# Nanobody mutations at a loop and strand surface of an ArsR family regulator

The binder covers a patch of loop, strand and helix on an ArsR family transcriptional regulator from Hyphomicrobiales. The loop offers hydrogen-bonding groups, the strands carry acidic and aromatic side chains, and leucine and tyrosine residues form a nonpolar cluster by the helix. The binder is a 123-residue nanobody, with residues numbered sequentially along each chain.

Target sequence: MSSLTEDFAKDRRLVILRLLSEVPATNYSLSASMLTKAVSRMRHAVYDDTIAADIVMLEQHGLVRREEEPHNGKTLVFATLTRLGLDVANGRPHPIVDQPSPKF

Starting nanobody: EVQLLESGGGEVQPGGSLRLSCAASGFTLSDYSISWYRQAPGKQREWVSIINPELPDGYAESVKGRFTISRDNAKNTLYLQMSSLRAEDTAVYYCARGGRQASNPFEESLKYWGQGTLVTVKP

Predicted starting complex, target first:
Amino acid sequence: MSSLTEDFAKDRRLVILRLLSEVPATNYSLSASMLTKAVSRMRHAVYDDTIAADIVMLEQHGLVRREEEPHNGKTLVFATLTRLGLDVANGRPHPIVDQPSPKF
Amino acid sequence: EVQLLESGGGEVQPGGSLRLSCAASGFTLSDYSISWYRQAPGKQREWVSIINPELPDGYAESVKGRFTISRDNAKNTLYLQMSSLRAEDTAVYYCARGGRQASNPFEESLKYWGQGTLVTVKP
């Protein structure tokens, strides 16, 4: 039986995968900071370390690739969608991601 | 040495078609995400299309339905089939390896793109 917190996390991970699936212009890749901003606008009360943990979990399950790039003396973190991540965004069941409703 | 060589540009009437080629050497084209970009005189470079190893092809909204990206792995060559061409499609077209917007940007792809090929759609 999932806790309410776990259910919110599974939904948040679905949102992350769907956001990535919508940006072919950036090779299906967004930075952790861009994901935090996008998710915060949709979910309210989401913080950087929450999204960072989601990216790690998604990577451990092969749903994204996590890459680091140096930029102006900082390290930027990117998540890039995998083929399995796309399938899950489109409705393939996965234990750490909420199941979406059928599209109309 | 990594190289990308564009060809196939030329003059065409409105509504016409052209096929651009991008021959890759020094790497296996199917292992990377490869994009087409274009730059009209006096304008910023804009993304046109992407093909990649695992994910669906992508297109800018302005070319969707008219342009098709493809590759021939045996020839290590990327193509852009352009149809229903319009005056606003006039630009120099470039292919580039592995772009992402979140970094400045696509520095890898700036190292690995060619001189471009000019497409002119006559008035």

All structures here are model-generated, and every effect on binding is computed from them, not measured.

Initially, binder S33, W47 and I50 meet the loop around target P24 and N27. Binder L55 and P56 lie against target Y28 and L86, while CDR3 reaches the strands. Each mutant is built on, and compared with, the best design so far, called the working design.

## E54→W + A102→L

Binder E54 in CDR2 grazes target T82 and R83, and A102 in CDR3 rests against target F78. The predicted effect of enlarging both is detrimental. The mutant cannot be placed reliably, so crowding at either site is only a possible cause.

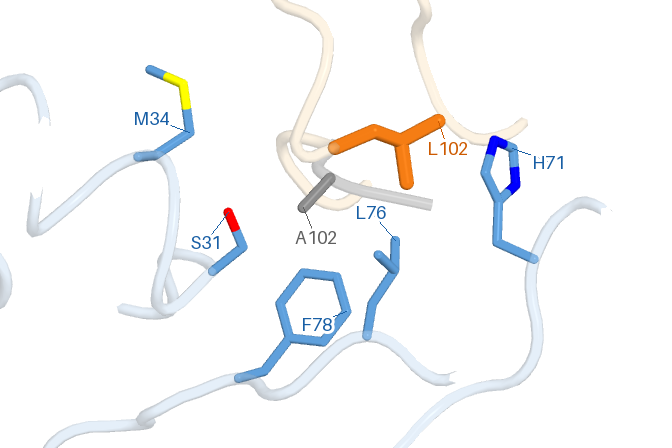
A102→L is shown near target M34, L76 and F78, with the old side chain gray, the new one orange and target residues blue. Each close-up shows one of several predicted models, with close polar atoms joined by dashes; the text counts only contacts that most of the models share.

## E54→G + R100→Y

These mutations remove the side chain of binder E54 and replace R100 in CDR3, which touches target S29 and forms salt bridges with target E67 and E69. Predicted affinity is lower than the working design's. No dependable pose emerges, though lost charge pairing or a more flexible CDR2 could contribute.

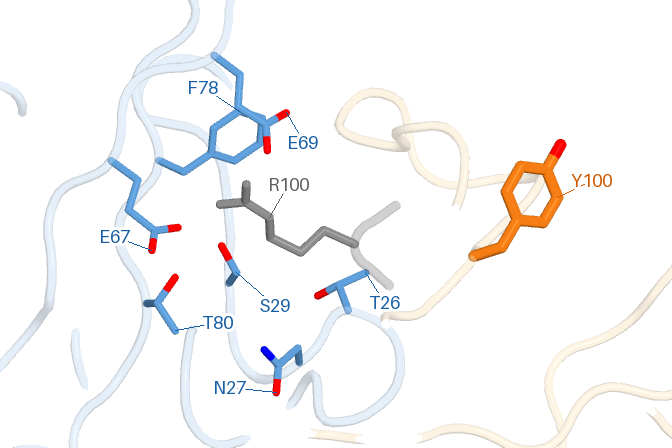
R100→Y is laid onto the earlier pose beside target S29, E67 and E69.

## D57→W + R100→S

Binder D57 in CDR2 only brushes target Y28, whereas R100 pairs with the two target glutamates. Modelled binding under these mutations is roughly preserved, and the working design is kept.

Neither new residue holds a steady contact. The pose shifts: binder N104 meets target F78, binder F106 meets target M34, and binder I50 leaves target P24. The new packing may offset the lost salt bridges.

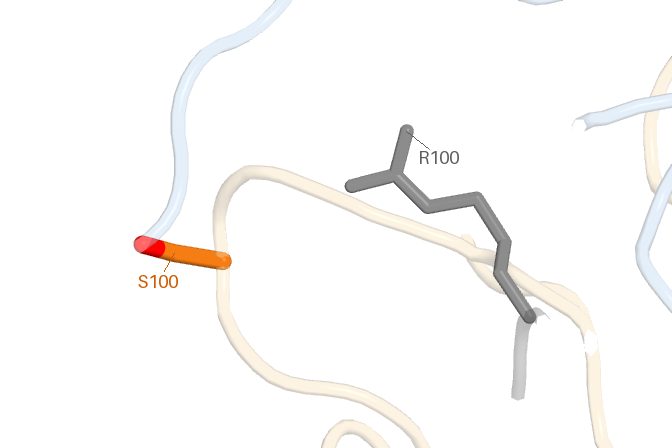
R100→S is shown with the old binder laid onto the new pose and no target residue close enough to draw.

## L55→N

Binder L55 in CDR2 nestles against target Y28, L81 and L86. Per the model, asparagine here impairs recognition of the target. The mutant's placement is uncertain, but a polar amide of similar size probably suits this nonpolar cluster poorly.

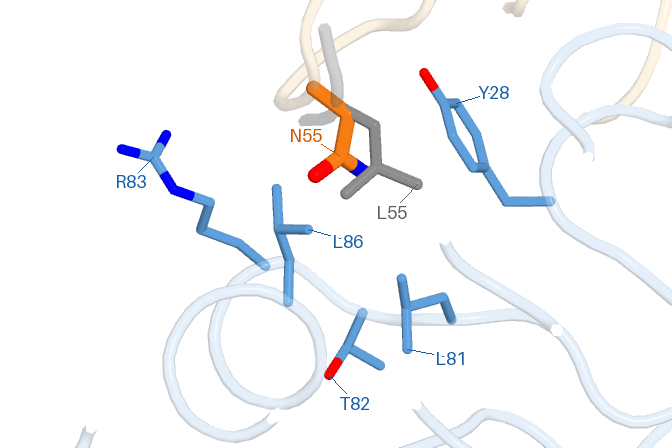
L55→N is laid onto the earlier pose among target Y28, L81 and L86.

## L55→V + S103→T

The same leucine changes alongside binder S103, a CDR3 residue without a stable contact. This mutant is expected to bind more loosely. It has no reliable pose. Valine may be too short to reach the cluster, although the threonine could also be responsible.

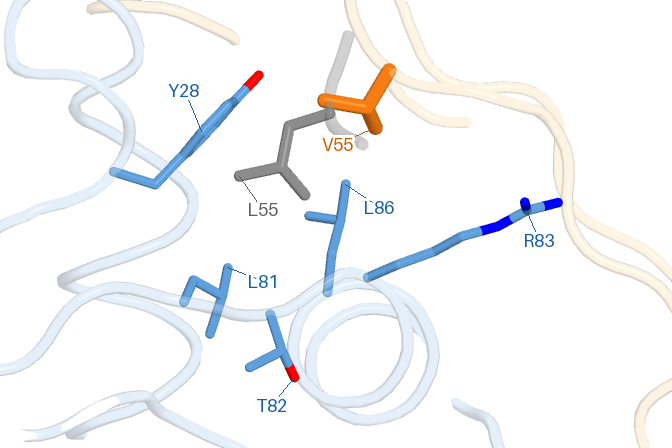
L55→V is shown with target Y28, L81 and L86.

## S109→R

Binder S109 in CDR3 has no steady partner on the target. With arginine there, the nanobody ends up binding better in the prediction, and the mutant becomes the working design. The pose shifts and R109 forms a salt bridge with target E69, suggesting that a long, positive side chain complements the acidic strand.

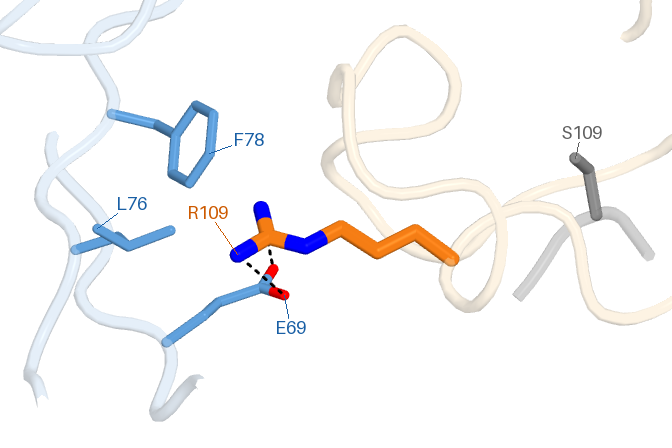
S109→R is shown near target E69, L76 and F78, with the old binder laid onto the new pose.

## N104→G + F106→Y

Neither binder N104 nor F106, both in CDR3, touches the target consistently in the working design. The computed effect of the pair is favorable, and both mutations are carried forward.

Y106 now lies against target T26, and G104 skims target F78. Glycine's flexibility may help seat the ring, but the two contributions cannot be separated.

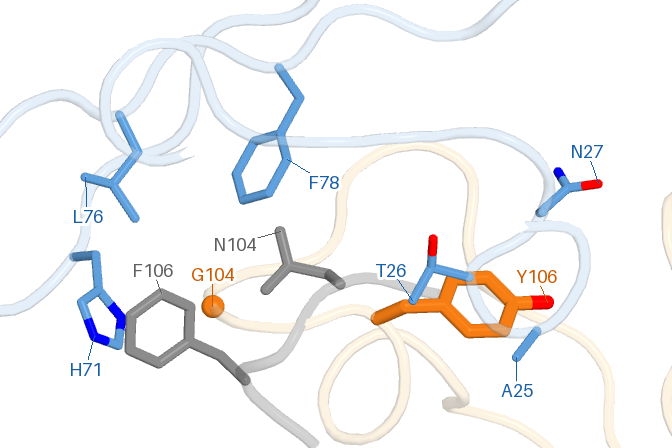
N104→G + F106→Y is shown near target T26 and F78, with the old binder laid onto the new pose.

## E54→W + Y106→M

Binder E54 now has a backbone hydrogen bond with target R83, and binder Y106 contacts target T26. Predicted affinity for this mutant is far lower. No trustworthy pose is available, but added bulk at 54 or loss of the ring at 106 might be the cause.

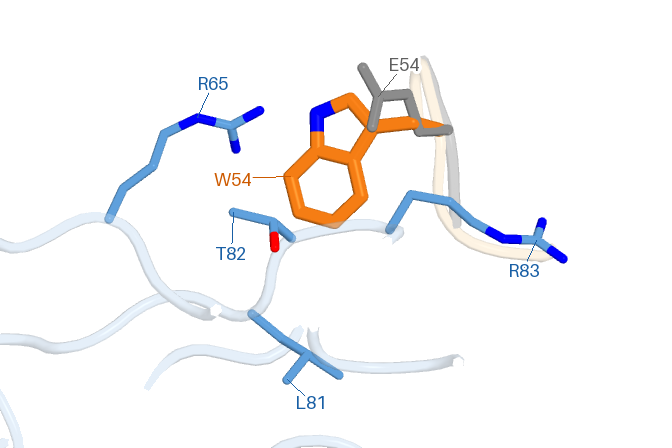
E54→W is laid onto the earlier pose near target R65, T82 and R83.

## G104→N + P105→M

Binder G104, lightly touching target F78, reverts to asparagine, while its neighbor P105, with no stable contact, becomes methionine. Modelled binding is improved, and both mutations enter the working design.

N104 hydrogen-bonds to target E67 and E69. M105 lies over target T26 and N27, making a main-chain hydrogen bond with the backbone of T26. Unlike proline, methionine has a backbone NH to donate, which may favor this pairing. Binder A102 and Y106 also gain hydrogen bonds to target R65 and S29, respectively, while binder L55 loses target L81, so the benefit may be spread over several residues.

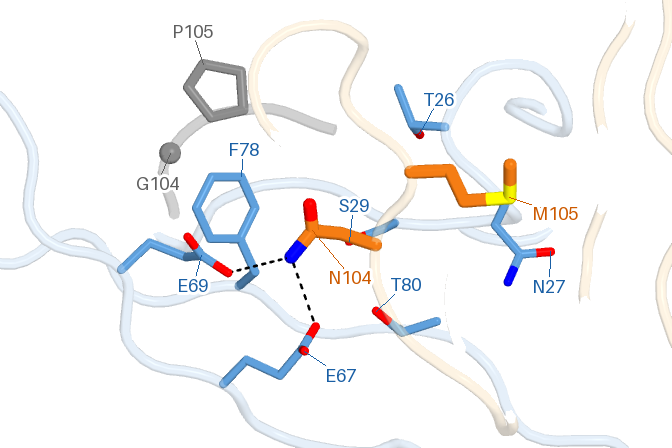
G104→N + P105→M is shown with target T26, N27, E67 and E69, the old binder laid onto the new pose.

## G58→D

Binder G58 in CDR2 makes glancing contact with target P24. Per the model, aspartate severely impairs recognition. No pose is well supported. The site may lack room for a charged side chain, or the backbone may need glycine's freedom.

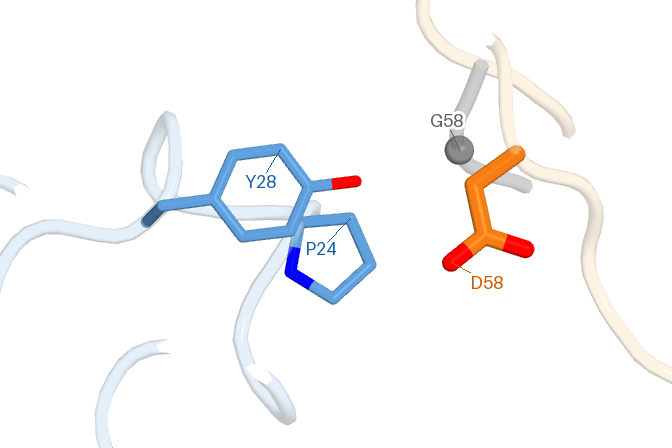
G58→D is shown beside target P24 and Y28.

## I50→Q + Y106→F

Binder I50 in CDR2 presses against target P24 and N27. Binder Y106 contacts target T26, S29 and F78 and hydrogen-bonds to the S29 backbone. The double mutant is predicted to bind much more loosely.

Q50 trades its packing for a hydrogen bond to the backbone of target P24. F106 keeps its packing and adds target M34 but loses the hydrogen bond, and binder A102 loses its bond to target R65. Any of these losses could matter.

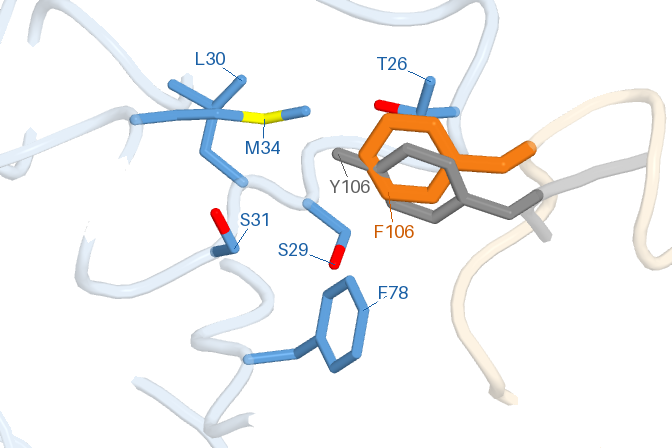
Y106→F is shown with target T26, S29, M34 and F78.

## S33→K

Binder S33 in CDR1 hydrogen-bonds to target N27. With lysine, the nanobody ends up binding far worse in the model. It cannot be positioned with confidence, and a long, charged side chain plausibly fits badly so near the target loop.

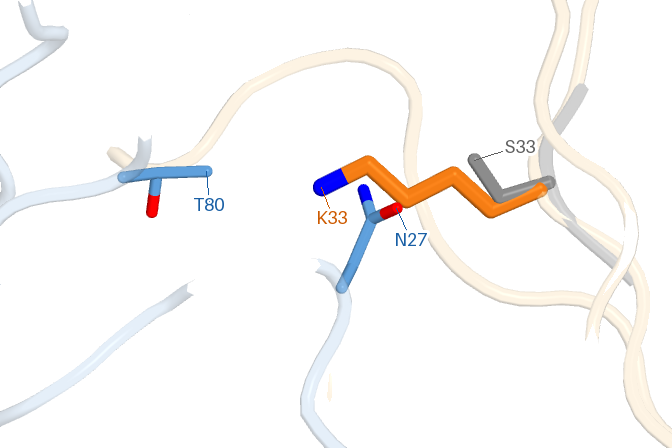
S33→K is laid onto the earlier pose near target N27 and T80.

## N52→R + M105→Q

Binder N52 in CDR2 hydrogen-bonds to target N27, and binder M105 covers that residue while pairing with the backbone of target T26. The predicted effect of replacing both is strongly detrimental. No reliable pose results, but either change could disturb the fit around target N27.

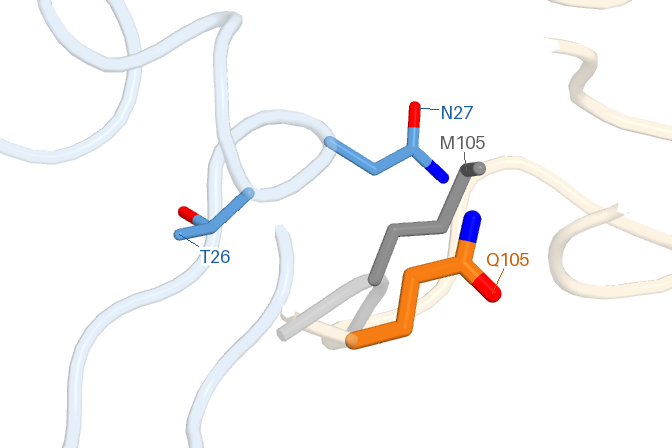
M105→Q is laid onto the earlier pose beside target T26 and N27.

## S33→N

Binder S33, a hydrogen-bond partner of target N27, here exchanges its hydroxyl for a short, neutral amide. Predicted affinity is higher, and N33 joins the working design. The new residue only grazes target N27 and the hydrogen bond is gone, so the contacts do not explain the gain.

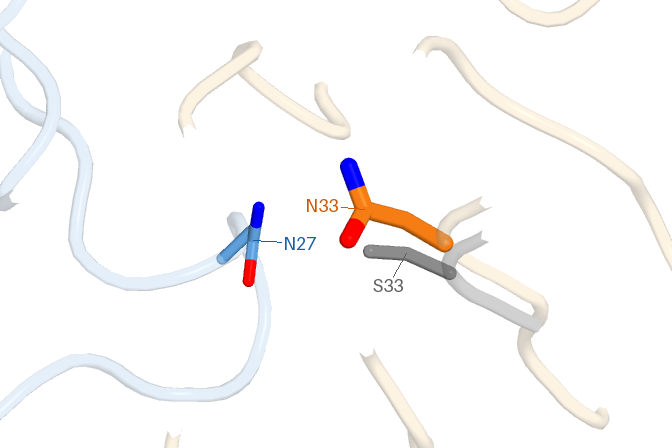
S33→N is shown beside target N27.

## P56→Y + Y106→F

Binder P56 in CDR2 touches target L86 and has a backbone hydrogen bond with target Y28. Binder Y106 now rests on target T26 and F78. Computed binding under these mutations is greatly impaired.

The pose is unresolved. Proline may shape CDR2 for the nonpolar cluster, but both mutants containing Y106→F fare badly, so the missing hydroxyl may also count.

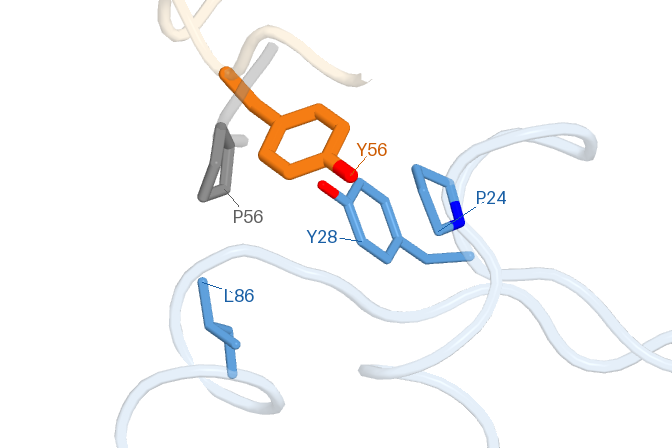
P56→Y is laid onto the earlier pose near target P24, Y28 and L86.

## S103→D + Y106→L

Binder S103 now makes a backbone hydrogen bond with target N27, while binder Y106 spans target T26 and F78. Per the model, this pair sharply weakens recognition.

Those contacts survive, but D103 sits close to target E67. Repulsion between the carboxylates is a likely contributor, possibly alongside loss of the aromatic ring.

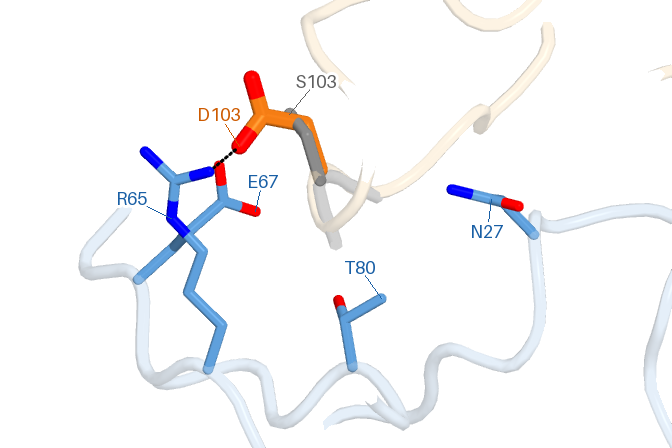
S103→D is shown with target N27, R65 and E67.

## N33→S + Y106→I

Binder N33, in marginal contact with target N27, reverts to serine, and isoleucine replaces the tyrosine lying on target T26 and F78. This mutant is expected to bind less tightly.

S33 regains its hydrogen bond, I106 keeps both packing partners, and binder N104 adds contact with target F78. These contacts do not account for the decline, which is consistent with the earlier preference for N33.

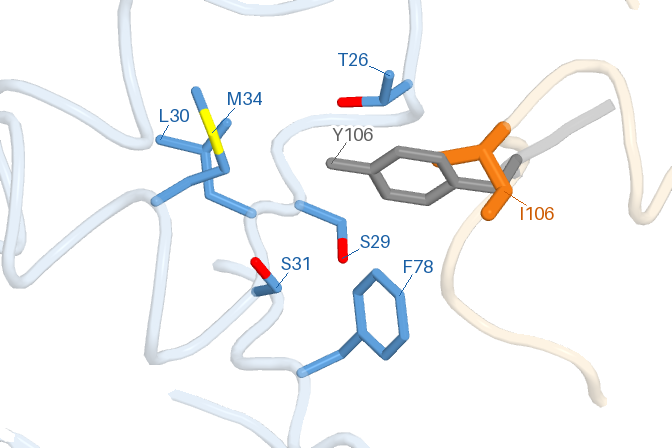
Y106→I is shown with target T26, S29 and F78.

## Y106→N

Binder Y106, against target T26 and F78, is here changed alone. The nanobody ends up with worse predicted binding.

N106 holds no steady contact, and binder R109 loses a salt bridge it had formed with target E67, although binder N104 picks up target F78. A small amide probably cannot replace the ring's packing surface.

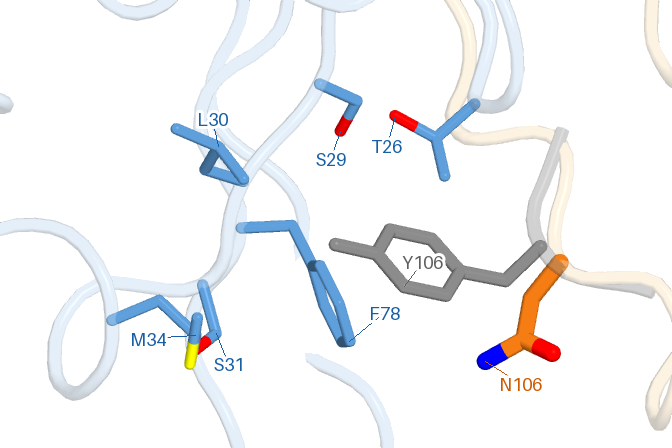
Y106→N is shown with target T26, S29 and F78.

## The final design and the target's preferences

The best design carries S33→N + P105→M + F106→Y + S109→R and is predicted to bind far better than the start. Its modelled interface is moderately confident.

Final nanobody: EVQLLESGGGEVQPGGSLRLSCAASGFTLSDYNISWYRQAPGKQREWVSIINPELPDGYAESVKGRFTISRDNAKNTLYLQMSSLRAEDTAVYYCARGGRQASNMYEERLKYWGQGTLVTVKP

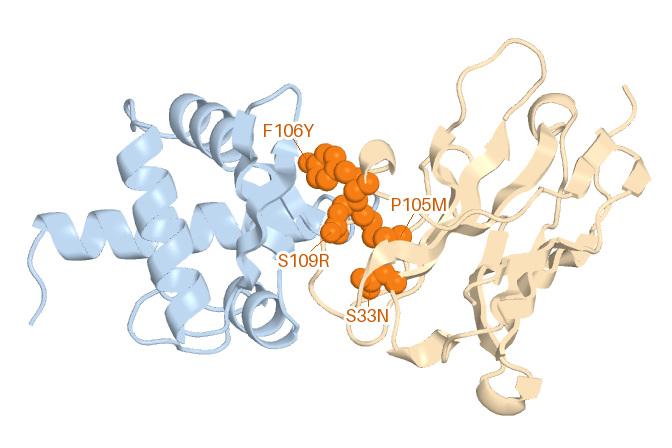
The final complex is shown with the target pale blue, the binder pale orange and side chains that differ from the start as orange spheres.

The predictions favor a binder that surrounds the target loop from P24 to Y28. Binder W47, I50 and M105 supply nonpolar packing, while N52, Q101, S103 and M105 supply hydrogen bonds, mostly involving backbone. At binder position 33, asparagine is preferred to serine. In CDR2, the modelled interface favors leucine at 55 and retains proline at 56 against target Y28 and L86, with glycine at 58.

Toward the strands, the predictions favor tyrosine at binder 106 across target T26 and F78, and arginine at binder 109 opposite target E67 and E69, with the neutral amide of binder N104 alongside. They disfavor lysine at binder 33, aspartate at 58, and asparagine at 55 or 106. Tryptophan at 54 and negative charge at 103 also look best avoided, though that evidence comes only from double mutants.